# Antibody Fv substitutions against a mycobacterial three-helix bundle protein

The target was a three-helix bundle dimerization domain-containing protein from Mycobacteriaceae, possibly represented by a single domain. The binder was an antibody Fv with heavy (HC) and light (LC) chains, each numbered sequentially.

Target sequence: MSVPQEERAQIDAVERRLMQKYAEFPHDHVAGAVQHAYARFNKSKLRDFVPLLVERRASQELAKSADHRALTRPGAPQQAPARWRFALSLTRR

Starting Fv: VH: EVKLDETGGGLVQPGRPMKLSCVASGFSITTYWMNWVRQSPEKGLEWVAQILPAENGNETYYSDSVKGRFTISRDDSKSSVYLQMNNLRVEDMGIYYCTGERIDSAYWGQGTSVTVSS VL: DVVMTQTPLSLPVSLGDQASISCRSSQSLYQISSFSLLRWYLQKPGQSPKVLIYKVSNRASGVPDRFSGSGSGTDFTLKISRVEAEDLGVYFCSQSSQLPYTFGGGTKLEIK

Here is the predicted structure of the unmutated complex.
């Protein structure tokens, strides 16, 4: 790992916060979005805002997924529900 | 000496456009998050727009009150940041500051006054 | 949006007094972001704001140690241990933990 231990802890905190905020998604889906966003900074020289940017980008990705899920959910199923939809339904309560 | 110099303000009628410029000296803006923040007696300090460094794709963000009307841009080779303001409204008037930030620093220019009046 | 509420609005002091300014956020800055990006600024008459404190408690370069910041969650405080004439003006807190950035309404530090 080429990043500071403090930065890694902040990314872990981003995952925890977003798992709470997007409880309708499975934890591994949220973690995947965070790690996908984080990977974009592997070679960045400017590190001081990296955890903040990771949170912004992962939040945008998850919000887009939540909007897409809402648009495709009502009425008639066009496809079998994604695994994460069922997990979110169980965790909302 | 670190300095941010805003220009381009003045009097403008509602519905008209105006472009603000910000020139940095004494430091490189290439690594800085650049913002516009405005100040009015009624609303105090309000964040308007942000543009990230080129390393972060020059990504831009806007307050809801200006989204779709204002465009922030940067030209690092000219040490400059711009704010294109279209369809100005009376509620947009105030002093506009250019700011540059890192996590441990925040530089503000002297501000340029924007008056929106019939 | 995170609402930042400052108190008091006006703080009259004598030179040499201790001053204390409060800033409260409508949401916990720790719970909504990786950083509690709480800054304090001083705006002197006819000037733009200048940063005093970043990340709740860190003094910006060149800021005297009579300035200190503290707090967590939703409650933040700026203290000035001995007010000098150069400290007079309007103090603002701001949060940049979440967009949009939001600012307190200001506290005017003035001579009584």
């Amino acid at each position: 790992m080429s990043v500071p231990q403090e930065e890694r802890a902040q990314i872990d905190a981003v995952e925890r916060r977003l798992m709470q905020k997007y409880a309708e998604f499975p934890h591994d889906h949220v973690a995947g979005a965070v790690q996908h966003a984080y990977a974009r900074f592997n070679k960045s020289k400017l590190r001081d805002f990296v955890p903040l940017l990771v949170e912004r980008r992962a939040s945008q990705e998850l919000a887009k997924s939540a909007d897409h899920r809402a648009l495709t959910r009502p009425g008639a199923p066009q496809q079998a529900p994604a695994r994460w939809r069922f997990a979110l339904s169980l965790t909302r309560r | 000496e670190v300095k941010l110099d805003e220009t381009g303000g003045g009097l403008v009628q509602p519905g008209r456009p105006m472009k603000l410029s910000c020139v940095a000296s004494g430091f490189s803006i290439t690594t800085y998050w650049m913002n516009w923040v405005r100040q009015s007696p009624e609303k105090g300090l309000e964040w308007v727009a942000q543009i990230l460094p080129a390393e972060n794709g020059n990504e831009t963000y806007y307050s809801d009150s200006v989204k779709g009307r204002f465009t922030i841009s940067r030209d690092d080779s000219k040490s400059s940041v711009y704010l294109q303001m279209n369809n100005l409204r009376v509620e947009d008037m105030g002093i506009y500051y250019c700011t540059g930030e890192r996590i441990d620093s925040a530089y503000w220019g002297q501000g340029t006054s924007v008056t929106v009046s019939s | 949006d995170v609402v930042m509420t400052q108190t008091p609005l006006s703080l009259p002091v004598s030179l040499g007094d201790q001053a204390s300014i409060s800033c409260r956020s409508s949401q916990s800055l720790y719970q909504i972001s990786s950083f509690s990006l709480l800054r304090w600024y001083l705006q002197k008459p006819g000037q733009s704001p200048k940063v005093l404190i970043y990340k709740v408690s860190n003094r910006a370069s060149g800021v005297p140690d009579r300035f200190s910041g503290s707090g967590s969650g939703t409650d933040f405080t700026l203290k000035i241990s001995r007010v000098e004439a150069e400290d007079l003006g309007v103090y603002f807190c701001s949060q940049s933990s979440q967009l949009p950035y939001t600012f307190g309404g200001g506290t005017k530090l003035e001579i009584k």

The target site comprised a loop (K43–L46, D48), the adjoining helical surface (F49, P51–L53, E55–R57, Q60), and helical residues Q10, V14, R17 and F41. All structures and binding effects were computed, not measured. Each candidate was built on and compared with the incumbent, the best design so far.

## 1. HC L52R and LC S97F

HC L52 packed against target L53, while LC S97 grazed target L52. Computed binding fell sharply, and no reliable pose emerged. Arginine may have been repelled by target R56 and R57, although the bulkier LC residue could also have interfered.

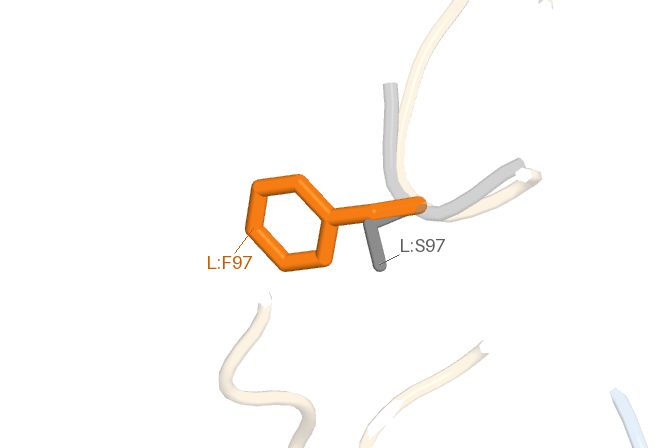
LC S97F superposed on the incumbent's pose, with no target residue near enough to draw (old side chains gray, new orange, target blue throughout). In every panel, a dashed line is a polar contact in that particular model; some don't hold up in repeat predictions, and the text doesn't count them.

## 2. HC R102M and LC S96D

HC R102 formed a salt bridge with target D48, and LC S96 lay at the edge of target L52. The calculation strongly disfavored this candidate and could not place it confidently. Removing the bridge and adding a carboxylate near a hydrophobic residue were both plausible causes.

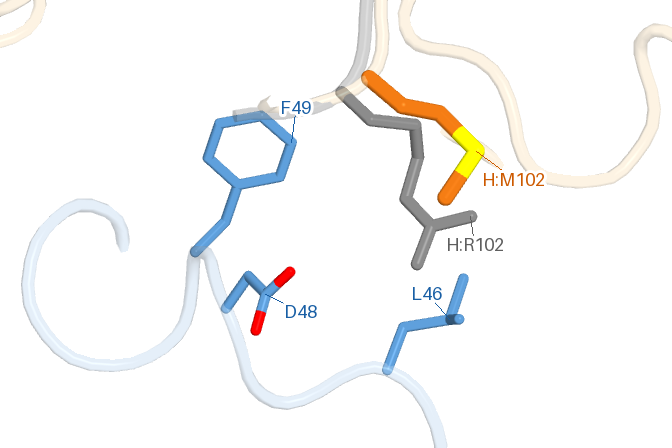
HC R102M with target L46, D48 and F49.

## 3. LC I32H and LC S34Q

LC I32 brushed target R17 and E55; LC S34 packed on target Q10 and hydrogen-bonded to R17. Computed binding was essentially unchanged. The histidine found no stable contact, the glutamine only skimmed target E6, and HC E55 lost its hydrogen bond to target S44. The serine's contacts appeared dispensable.

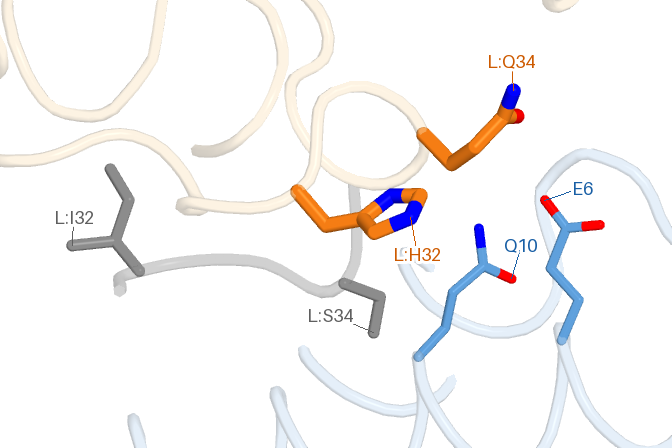
LC S34Q and I32H with target E6 and Q10, the old binder superposed on the new pose.

## 4. LC S34V and LC F35P

These substitutions replaced LC S34, the partner of target Q10 and R17, and LC F35, which rested on target P51. The candidate was about as likely to bind, by the model. Valine packed on target Q10 and A13, proline grazed Q10, and HC E55 lost its bond to the target L46 backbone. The new packing may have offset the losses.

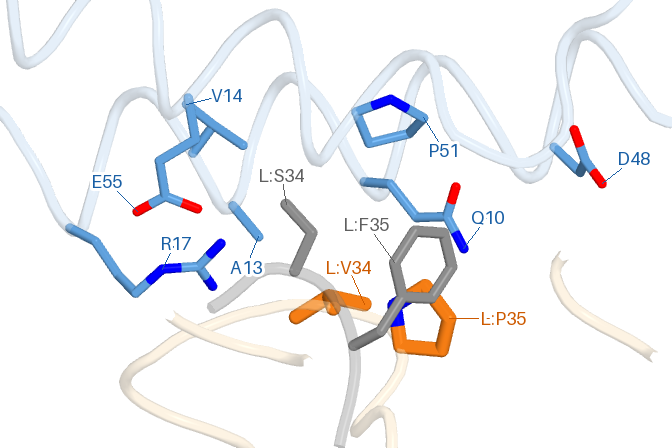
LC S34V and F35P with target Q10, A13, R17 and P51.

## 5. HC L52K and HC P53Y

HC L52 and P53 lay against target L53 and L46, respectively. The model rated the candidate far less likely to bind and gave no dependable pose. Lysine added positive charge near the target's arginines, and tyrosine replaced a compact, rigid ring; either might have disrupted CDR-H2.

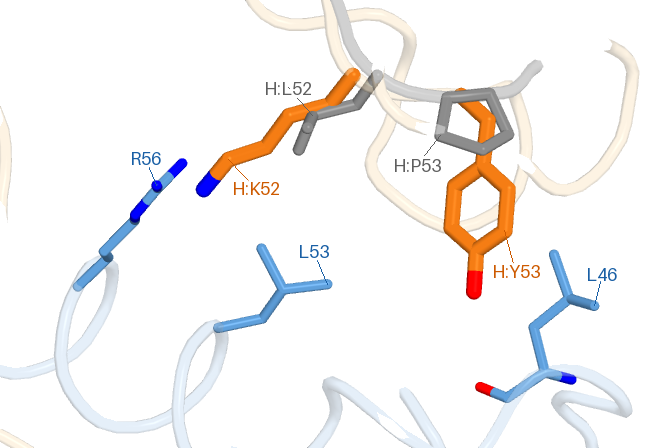
HC P53Y and L52K superposed on the incumbent's pose, with target L46, L53 and R56.

## 6. LC I32F and LC L99I

LC I32 had marginal contact with target R17 and E55, whereas LC L99 packed on target R56. The calculation showed no clear preference. Isoleucine kept the R56 contact, as might be expected of a leucine isomer. Phenylalanine made no lasting contact, though LC Y30 now packed on target R17.

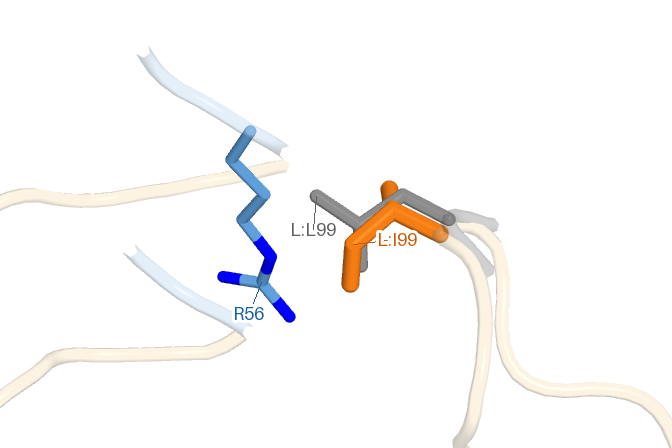
LC L99I with target R56.

## 7. HC L52E and LC Q31E

HC L52 contacted target L53, and LC Q31 only brushed target R17. Computed binding went down. HC E52 formed salt bridges with target R56 and R57, while LC E31 remained peripheral. HC W33 and R102 gained packing on target D48, but HC W33 left target L52 and R56, and HC E55 lost its bond to the target L46 backbone. The new bridges apparently could not compensate.

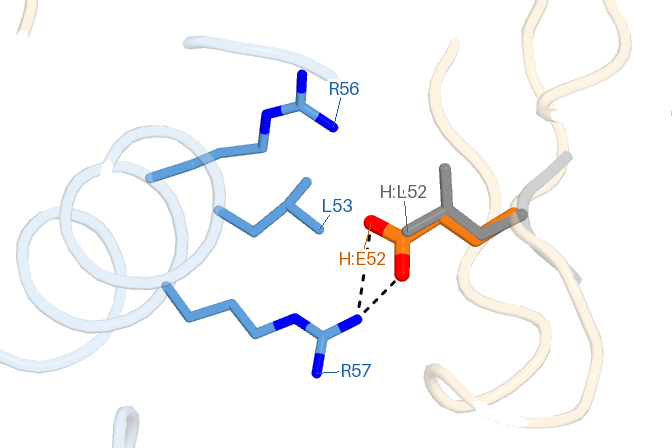
HC L52E with target L53, R56 and R57, the old binder superposed on the new pose.

## 8. HC N56D and LC Y101G

HC N56 lightly touched target F41, L53 and R57, as LC Y101 did target R56. This pair was heavily disfavored by the calculation, leaving the pose uncertain. Such slight contacts did not explain the result, though removing the tyrosine ring might have undermined the Fv's own packing.

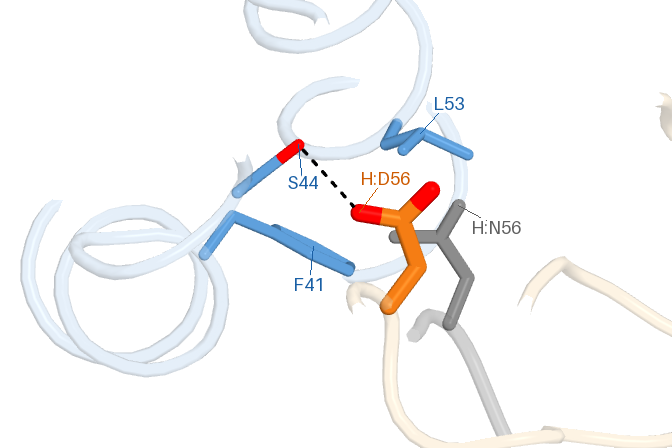
HC N56D with target F41, S44 and L53.

## 9. HC P53R and HC I103F

HC P53 packed on target L46. HC I103 packed on target D48 and F49, with its backbone hydrogen-bonded to D48. Computed binding dropped steeply, and no credible pose was found. Both replacements were larger and may have crowded this part of the target.

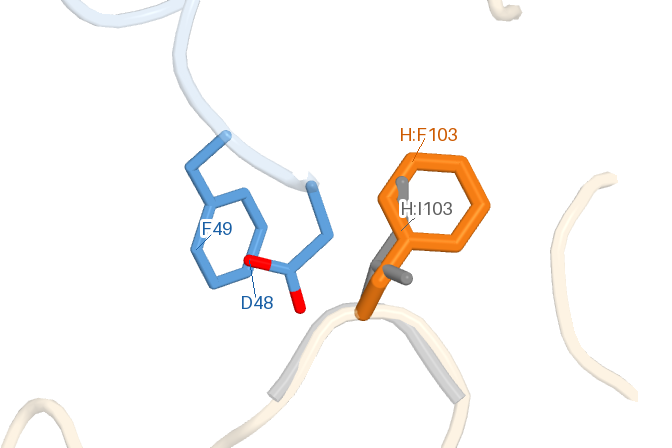
HC I103F superposed on the incumbent's pose, with target D48 and F49.

## 10. HC E101L and HC R102S

HC E101 skimmed target F49, next to the bridge between HC R102 and target D48. The candidate was less likely to bind, by the model, and its placement was unreliable. As in candidate 2, losing the arginine offered an explanation, but it was again not the only change.

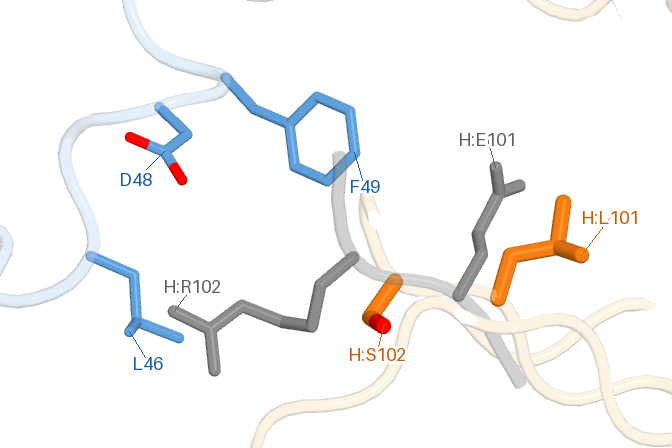
HC R102S and E101L with target L46, D48 and F49.

## 11. HC I103V and LC I32V

HC I103 engaged target D48 and F49, while LC I32 lay loosely beside target R17 and E55. Computed binding held steady. HC V103 kept the packing and backbone hydrogen bond, suggesting that a smaller branched side chain sufficed. The pose shifted, LC V32 grazed target A9 and R16, and HC E55 lost its bond to target S44.

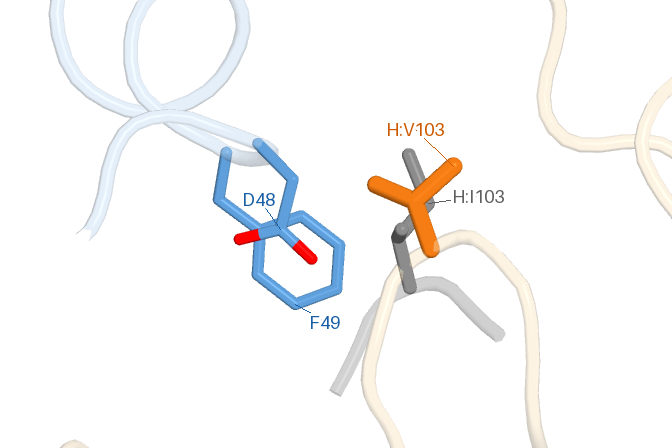
HC I103V with target D48 and F49.

## 12. HC Q50D and LC S34E

HC Q50 hydrogen-bonded to target R56, and LC S34 contacted target Q10 and R17. The model made binding much less likely and settled on no trustworthy pose. Placing acids near arginines was evidently insufficient. Aspartate may have been too short to replace the glutamine, or glutamate may have been repelled by target E55.

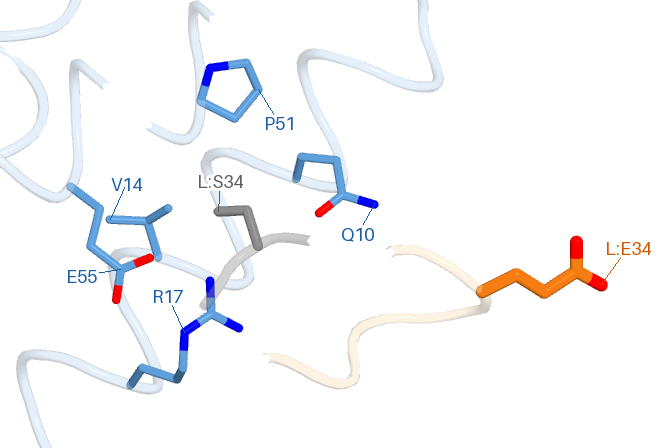
LC S34E superposed on the incumbent's pose, with target Q10, R17, P51 and E55.

## 13. HC N56A and LC L99Y

HC N56 bordered target F41, L53 and R57, and LC L99 rested against target R56. A large fall in computed binding followed, with the pose unresolved. Tyrosine may have been too bulky where isoleucine had fitted, or the asparagine, also replaced in candidate 8, may have helped shape CDR-H2.

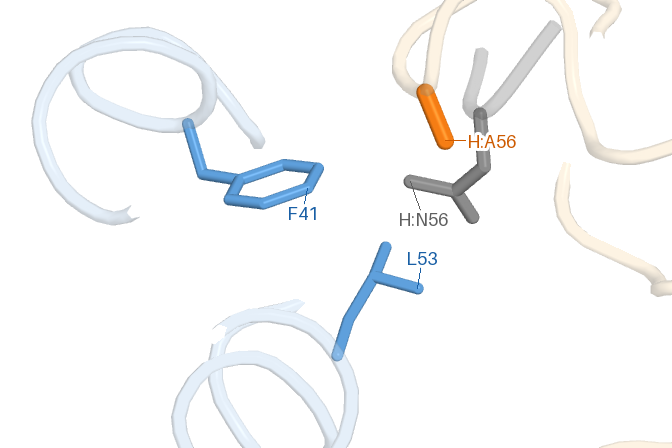
HC N56A with target F41 and L53.

## 14. HC L52F and LC F35Y

HC L52 packed on target L53, and LC F35 on target P51. The calculation disfavored the candidate. In a shifted pose, HC F52 retained target L53 and LC Y35 packed on target Q10. HC E55 and R102 gained packing on target K45 and D48, respectively, but HC W33 lost target L52, L53 and R56. The added bulk may have displaced the Fv from the helix.

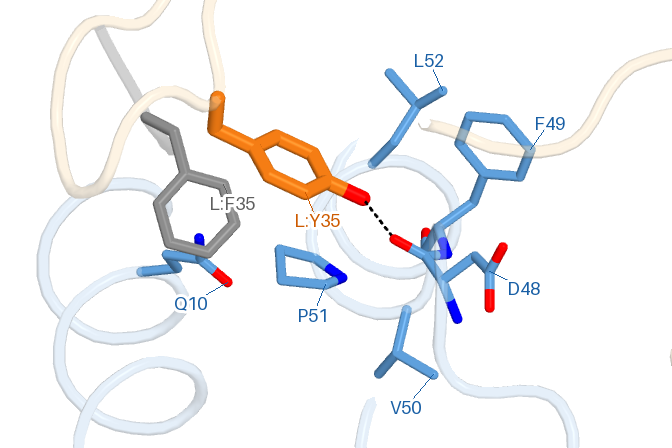
LC F35Y with target Q10, F49, P51 and L52.

## 15. HC E55D and LC S34P

HC E55 packed on target S44 and L46 and hydrogen-bonded to S44 and the K45 and L46 backbone. LC S34 contacted target Q10 and R17. Computed binding went up, and this candidate became the incumbent.

HC D55 kept the bonds to the target backbone, bonded to target S44 through its own backbone, and added packing on K45. HC N56 gained a bond to the target L46 backbone and packing on L53, while LC P34 packed on target P51 and L52. The shorter acid may have drawn CDR-H2 closer to the loop, and proline offered the helix a nonpolar surface; their contributions were not separated.

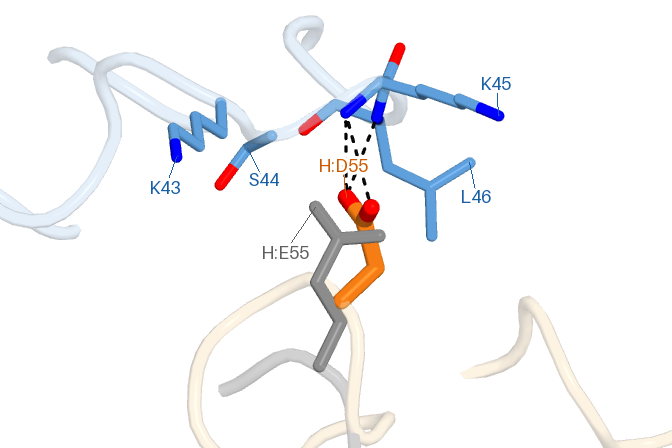
HC E55D with target K43, S44, K45 and L46.

## 16. HC T31M and HC W33L

HC T31 packed on target L46, and HC W33 spanned target F49, L52, L53 and R56. The candidate was more likely to bind, by the model, and replaced the incumbent. Methionine retained target L46, leucine packed only on F49, and LC L37 lost its contact with F49. These narrower contacts did not explain the gain. Methionine may have suited the hydrophobic L46 better, or leucine may have relieved crowding.

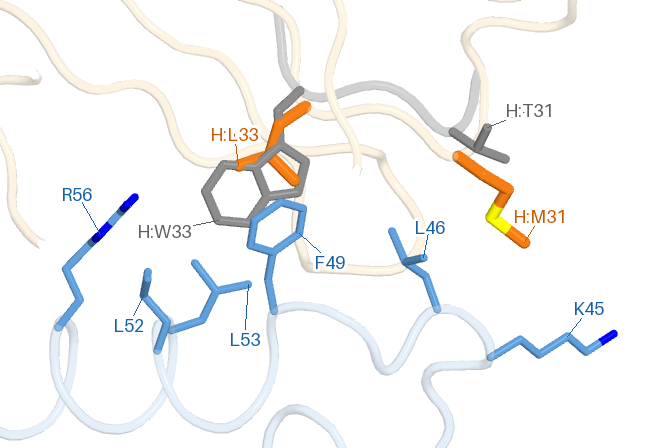
HC W33L and T31M with target L46, F49, L52, L53 and R56.

## Final design and target preferences

Candidate 16 was the best design, carrying HC T31M, W33L and E55D together with LC S34P. Its interface was confidently modelled, and its predicted binding far exceeded that of the starting Fv.

Final Fv: VH: EVKLDETGGGLVQPGRPMKLSCVASGFSITMYLMNWVRQSPEKGLEWVAQILPADNGNETYYSDSVKGRFTISRDDSKSSVYLQMNNLRVEDMGIYYCTGERIDSAYWGQGTSVTVSS VL: DVVMTQTPLSLPVSLGDQASISCRSSQSLYQISPFSLLRWYLQKPGQSPKVLIYKVSNRASGVPDRFSGSGSGTDFTLKISRVEAEDLGVYFCSQSSQLPYTFGGGTKLEIK

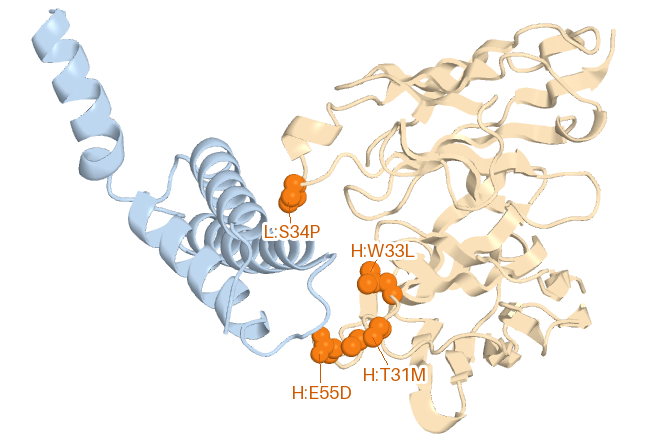
The final complex, with the target pale blue, the binder pale orange and the substituted side chains as orange spheres.

Because substitutions came in pairs, preferences at single positions remained inferences. The predictions favored nonpolar coverage of the target's hydrophobic residues: HC M31 and P53 on L46, HC L33 and I103 (or valine) on F49, HC L52 on L53, and LC P34 and F35 on P51 and L52.

Around this patch, they favored specific polar partners. HC D55 and N56 hydrogen-bonded to the target loop's backbone, HC R102 and E59 formed salt bridges with target D48 and R57, and HC Q50 bonded to target R56, which was flanked by HC Y61 and LC L99 (or isoleucine). LC position 32 tolerated varied side chains.

The predictions argued against charged or aromatic residues at HC 52, large residues at HC 53, aromatics at HC 103 or LC 99, and replacing HC N56 or R102. Acids added near the target's arginines brought no computed benefit, even where salt bridges formed.